Researcher: The target is a DUF3592 domain-containing protein from an unclassified Massilia.

Target sequence: MSRKKQYQGARGGFCLVFAAAILASMGWYWGGFYAQGFRPFMQYETAQGLILDAGQSRCGRRKQTEQWVRYQYTVKGIVYHGDRYVLGDQCGSIDQTPLYLGDNRVLVYYSVKRPAFSVLIRRWGNGTILITLMAASLFAGSLYGWVVATRKA

Starting minibinder sequence: GKEEELKILTIFHEFGNKLMIYGLKEMKEFLEEMKKEAKDEKEKEEVKELEFDYKFAQFLFIIHHIIFLYNVIIILNQ

A model of the two together, with the target as the first chain:
């Protein structure tokens, strides 16, 4: 086997490990949202919610601020509590505003199948969009590198 | 529930685990051949670069297991 082919083979193996690491990291990241109750292709209905508390705080260990909220709403006689402005990561900028109804009331979008899961804005957070797009690009590039290195022989 | 979430997490972990093991095995096999056949300084430098890449790939494998354990702990404490 030529030395050039050996070198390409070793690089192919690395690309596969890197692609798998990206996939696992995204599985963990999106698995967190799944554990909160997110499901693909959710259908939402609306309820009138009551804002119980709101403010700003730091995003965990970072100095960035997030807007946080606690609200409650009722679906078929059952009271639920929510704390999400957007889908995904709450830290970072939120370019849209909830539909406020006055007197601490807000329109809540809740999942038909899982009413305990709700958001105020039916949109993914900008941070989650960016991270996912970047990860998809890196994964595709790594997978391409593996295919080129192992398939040309 | 918790059991469904653990099953899904385990499936993703096992798949990633298999891919990383395969990639690490390929890297080690090619690297060992290149190491035995390296004669000049250019070829030895290529081996050193790939040895670093192999160690970094091993680090990613360890991180993969750490992330899995962390997620299991989170799910069990929900």
């Amino acid at each position: 086997m030529s030395r050039k082919k050996q070198y390409q083979g070793a690089r192919g193996g690395f690309c596969l490990v890197f692609a798998a690491a990206i996939l696992a990291s995204m599985g963990w990241y999106w698995g967190g949202f799944y554990a909160q109750g997110f499901r693909p292709f959710m259908q939402y209905e609306t309820a009138q919610g009551l804002i119980l508390d709101a403010g700003q705080s730091r995003c965990g260990r970072r100095k960035q601020t997030e807007q946080w909220v606690r609200y409650q709403y009722t679906v078929k006689g059952i009271v639920y509590h929510g704390d999400r402005y957007v889908l995904g990561d709450q830290c970072g900028s939120i370019d849209q505003t909830p539909l406020y109804l006055g007197d601490n009331r807000v329109l809540v979008y809740y999942s038909v199948k899982r009413p305990a899961f709700s958001v105020l804005i039916r949109r993914w957070g900008n941070g989650t969009i960016l991270i996912t797009l970047m990860a998809a690009s890196l994964f595709a590039g790594s997978l391409y590198g593996w295919v080129v290195a192992t398939r040309k022989a | 529930g918790k059991e469904e979430e653990l099953k899904i997490l385990t499936i993703f972990h096992e798949f990633g685990n298999k891919l990383m093991i395969y990639g690490l095995k390929e890297m080690k096999e090619f690297l060992e051949e290149m190491k035995k056949e390296a004669k000049d300084e250019k070829e030895k430098e290529e081996v050193k670069e790939l040895e670093f890449d192999y160690k970094f790939a091993q680090f990613l494998f360890i991180i993969h297991h750490i992330i899995f354990l962390y997620n299991v702990i989170i799910i069990l404490n929900q």

Modeller: Every structure here is predicted, and every binding outcome is computed from those structures rather than measured.

Researcher: The first candidate is G23Q/M27S/H64I. In binder helix 1, G23 grazes target G13, L16 and V17, and M27 rests on target G13 and F14. In helix 2, H64 skims target A24. Does predicted binding survive intact?

Modeller: No, it weakens, and the starting design stays. The complex cannot be modelled with confidence, so the new contacts are unknown. Glutamine may crowd the space glycine leaves, or serine may lose methionine's nonpolar packing.

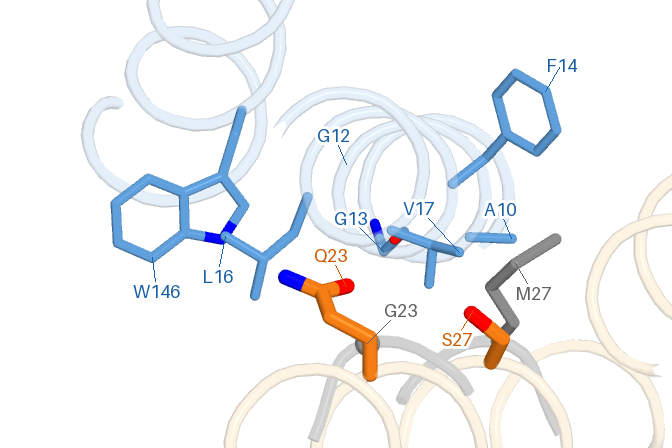
M27S and G23Q laid onto the earlier pose near target G13, F14, L16 and V17, with old side chains gray, new ones orange and target residues blue. Only one of the repeated predictions is pictured each time, with dashes for its possible hydrogen bonds; the description keeps to bonds found in a majority of the models.

Researcher: I67, in binder helix 2, lies against target W28. Does I67F lose or gain predicted affinity?

Modeller: Neither, so it is not kept. Phenylalanine also meets target W28, and its ring apparently offers little beyond the nonpolar surface isoleucine supplies.

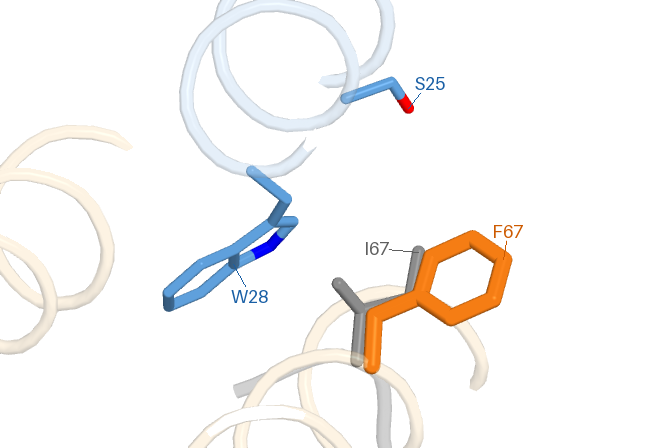
I67F beside target S25 and W28.

Researcher: E26, in binder helix 1, makes only glancing contact with target G13, W146 and T150. Will the target be bound less tightly after E26Q?

Modeller: No, far more tightly in the prediction, making this the best design so far. Q26 hydrogen-bonds to the target's G9 backbone and W146 and sits against its G13. Binder F12 also gains packing with target L23 and A24. Glutamine's amide can donate hydrogen bonds as well as accept them, and it probably avoids the cost of burying a charge.

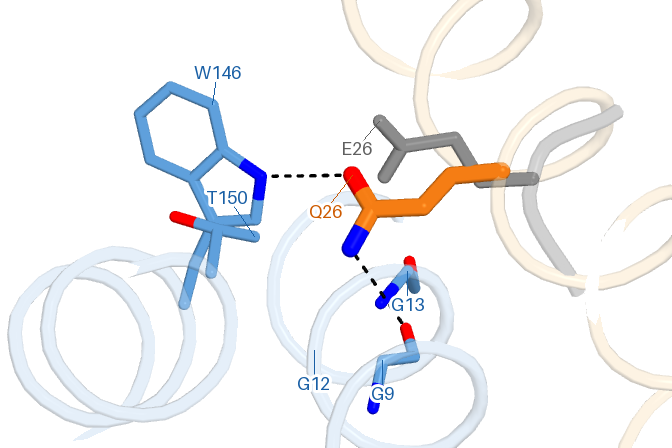
E26Q among target G9, G13, W146 and T150.

Researcher: Next is F12Y/D53L/N71Q. F12, in binder helix 1, contacts target L23, A24 and G27. In helix 2, D53 meets target F14 and N71 brushes target W28. Would these swaps give a firmer hold?

Modeller: Yes, the modelled hold is firmer, and all three carry forward. Y12 hydrogen-bonds to the backbone of target L23 while still touching that residue and G27. L53 lies against target F14, Q71 settles onto target W28, and binder F30 reaches target A153. The added hydroxyl and the loss of a charge beside an aromatic ring may both help, but their effects cannot be separated.

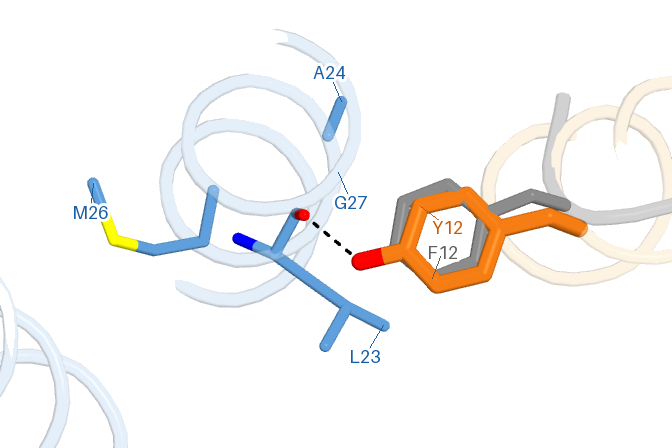
F12Y beside target L23, A24 and G27.

Researcher: Assume E43K/L53F/F56Q is introduced in binder helix 2, where E43 touches target R3, and L53 and F56 both contact target F14. Is binding predicted to drop?

Modeller: Yes, sharply, so the swaps are discarded. K43 still meets target R3 and F53 target F14, but Q56 has no lasting contact, and binder M34 loses its backbone hydrogen bond to target R3. Repulsion between lysine and arginine and the lost ring at position 56 are both plausible causes.

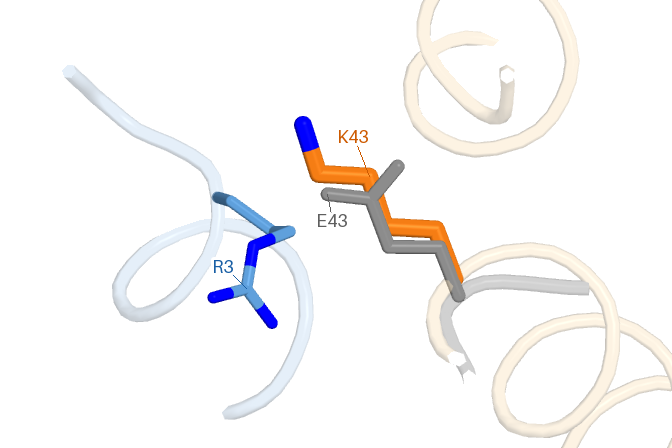
E43K near target R3, with the old binder laid onto the new pose.

Researcher: In binder helix 1, F15 rests on target L23, and F30 covers target M1, Q6, G9, A10 and A153. Does binding survive F15L/F30W intact?

Modeller: No, it is predicted to weaken, and neither swap stays. L15 only grazes target L23, while W30 keeps the same partners and binder Y12 gains contact with target A24. Reduced packing at position 15 may be responsible, though tryptophan's bulk could also matter.

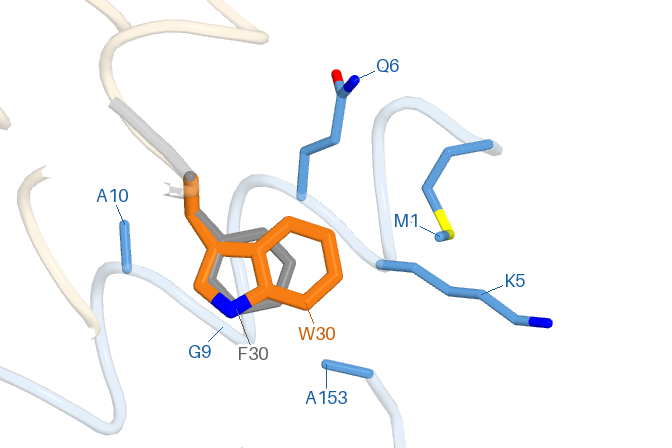
F30W among target M1, Q6, G9, A10 and A153.

Researcher: M34, in binder helix 1, contacts target R3, Q6 and Y7, with a backbone hydrogen bond to that arginine. L50, in helix 2, lies against target Y7 and A10. Does M34I/L50K lose or gain affinity relative to the best design so far?

Modeller: It loses a great deal of predicted affinity and is dropped. No reliable arrangement of the complex emerges. Lysine may bring charge into a nonpolar patch, and branched isoleucine may fit less well than flexible methionine.

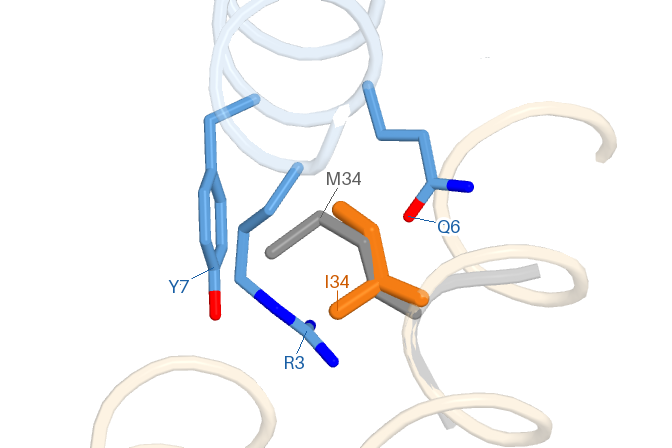
M34I beside target R3, Q6 and Y7.

Researcher: Binder A38, in a loop, skims target R3. In helix 2, E43 touches that same arginine and L53 meets target F14. Will the target be bound less tightly after A38V/E43D/L53S?

Modeller: No, about equally tightly in the model, so they are not adopted. V38 has no stable contact, D43 forms a salt bridge with target R3, and S53 hardly reaches target F14. Binder E4 gains a hydrogen bond to target Y34. At target Q6, binder E33 gains packing while E37 loses its hydrogen bond. Gains may offset losses, or leucine at 53 may matter little.

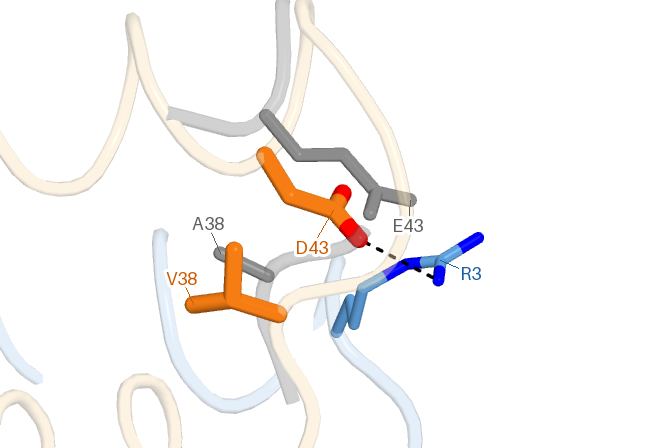
E43D and A38V near target R3.

Researcher: G16, in binder helix 1, scarcely reaches target A20, and I63, in helix 2, has no consistent target partner. Would G16V/I63Y hold the target more firmly?

Modeller: Yes, more firmly by prediction, and it becomes the best design so far. V16 nestles against target A20 and L23, and Y63 hydrogen-bonds to target S25. Binder L60 gains packing with target F18 and A21, as does binder I67 with target A24. Valine probably fills a nonpolar gap while tyrosine reaches a polar partner, though neither is tested alone.

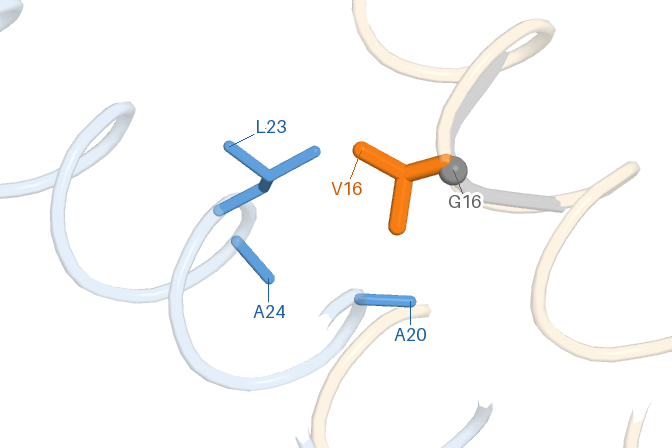
G16V beside target A20, L23 and A24.

Researcher: Y22, in binder helix 1, leans on target L16 and W146. With Y22F, is binding predicted to drop?

Modeller: No, it is predicted to stay level, and tyrosine remains. F22 keeps both partners, suggesting that the ring matters more than the hydroxyl. Binder Q26 loses a hydrogen bond to target T150 at no evident cost.

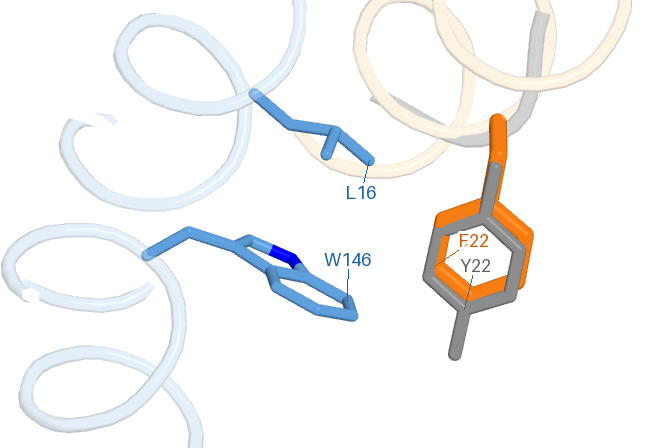
Y22F beside target L16 and W146.

Researcher: Binder H64 only brushes target A24. Does binding survive H64D intact?

Modeller: Yes, predicted binding is intact but no better, so histidine stays. D64 now sits against target A24. Aspartate has no charged partner in that alanine, which may be why the added contact brings nothing.

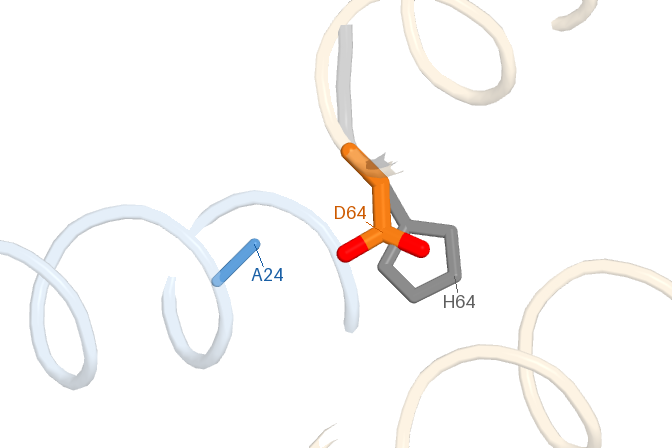
H64D beside target A24.

Researcher: Binder F30 spans target M1, Q6, G9, A10 and A153. Does F30Q lose or gain affinity?

Modeller: Neither, as computed, and phenylalanine is retained. Q30 keeps target Q6, G9 and A10 but gives up M1 and A153. Those contacts with the ends of the target chain seem dispensable, as does the aromatic ring.

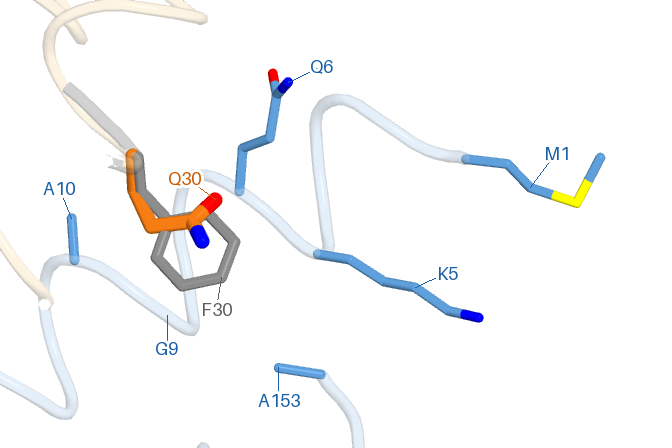
F30Q with target M1, Q6, G9, A10 and A153.

Researcher: E33, in binder helix 1, hydrogen-bonds to target Q6, and binder H64 grazes target A24. Will the target be bound less tightly after E33K/H64D?

Modeller: No, about equally tightly in the prediction, and the pair is set aside. K33 only skims target Q6, while D64 rests on target A24. The lost hydrogen bond may be worth little because water can replace it.

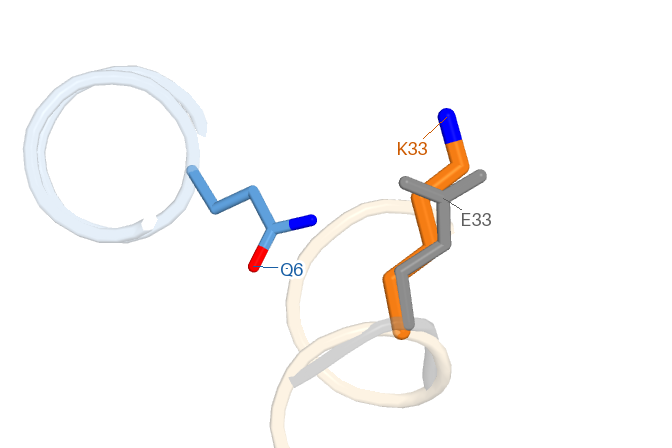
E33K beside target Q6.

Researcher: E33K/K48E changes the same binder partner of target Q6, along with K48 in helix 2, which has no regular target contact. Would the hold be firmer?

Modeller: No, the modelled hold is about as before, so neither is kept. K33 hardly meets target Q6, and E48 finds no steady partner. Binder E4 gains a hydrogen bond to target Y34, while binder V16 loses contact with target L23. These shifts appear minor or cancel out.

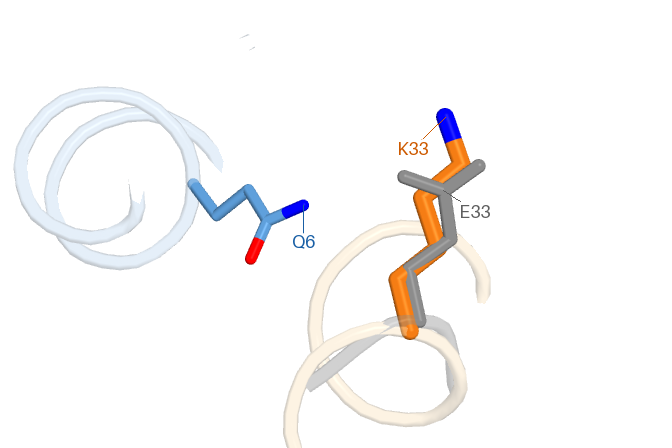
The E33K swap near target Q6.

Researcher: A57, in binder helix 2, sits against target F14 and V17. Assume A57Y is introduced. Is binding predicted to drop?

Modeller: Yes, steeply, and alanine stays. The binder can no longer be placed confidently on the target. Alanine's methyl group probably occupies a tight space that cannot take a tyrosine ring.

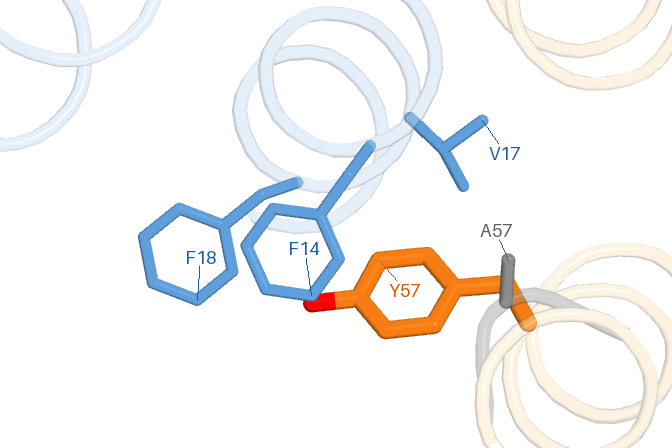
A57Y with target F14, V17 and F18.

Researcher: G1, at the binder's tip, has no persistent target contact, while binder E33 hydrogen-bonds to target Q6. Does binding survive G1S/E33K intact?

Modeller: Yes, it is predicted to be about unchanged, and the swaps are not carried forward. S1 gains no lasting partner, and K33 just brushes target Q6. Both positions seem peripheral.

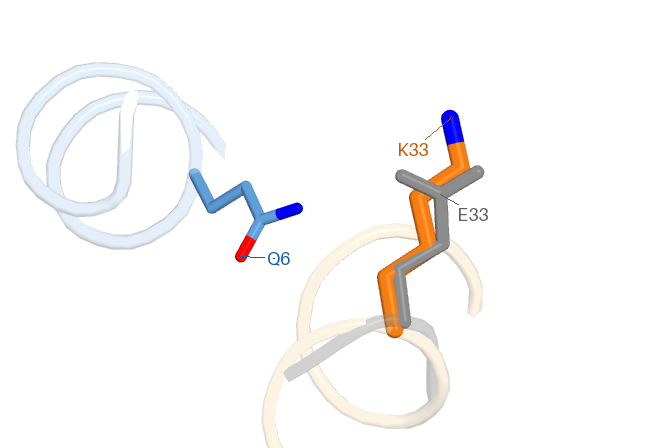
E33K with target Q6.

Researcher: Does E33K alone, replacing that hydrogen-bond partner of target Q6, lose or gain affinity?

Modeller: Neither gain nor loss is predicted, so glutamate remains. K33 again makes only faint contact with target Q6. With no other swap to compensate, this supports the inference that the bond contributes little.

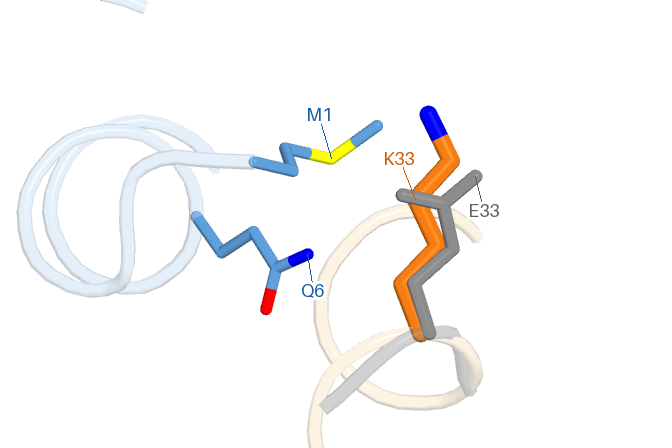
E33K near target M1 and Q6.

Researcher: Which design is best overall?

Modeller: The one carrying F12Y/G16V/E26Q/D53L/I63Y/N71Q. It is predicted to bind far better than the starting design, and its interface is modelled with confidence.

Final sequence: GKEEELKILTIYHEFVNKLMIYGLKQMKEFLEEMKKEAKDEKEKEEVKELEFLYKFAQFLFIYHHIIFLYQVIIILNQ

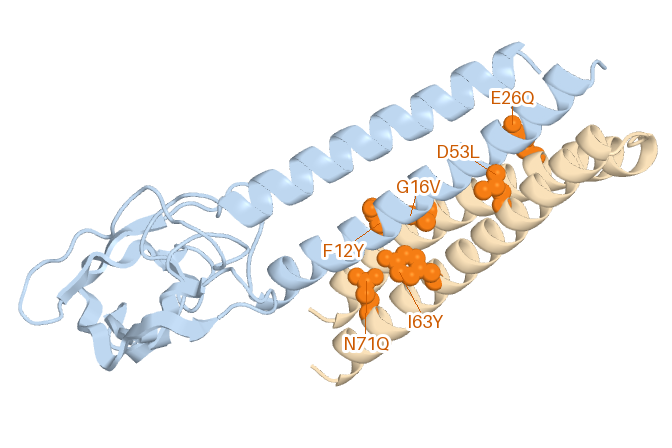
The whole final complex, with the target pale blue, the binder pale orange and side chains that differ from the start as orange spheres.

Researcher: What does this target want from a binder?

Modeller: The predictions favor two helices with closely fitted nonpolar side chains and well-placed neutral hydrogen-bonding groups. The clearest preference is glutamine at binder position 26, facing the target's G9 backbone and W146. Support for the other retained swaps comes only from groups: tyrosines at 12 and 63 reaching the target's L23 backbone and S25, valine at 16 against its A20 and L23, and glutamine at 71 beside its W28. Leucine at 53 appears replaceable.

They also favor keeping binder position 57 small, against target F14 and V17. Less certainly, since they change only in combinations, the binder's G23 and nonpolar F15, M27, M34, L50 and F56 are worth preserving, as is an acidic residue at 43 beside target R3. Binder positions 22, 33 and 67 tolerate the swaps tried, while 30 accepts glutamine and 64 aspartate. The predictions argue against bulk at 57 and, more tentatively, against positive charge at 43 or 50 and polar replacements at 27 or 56.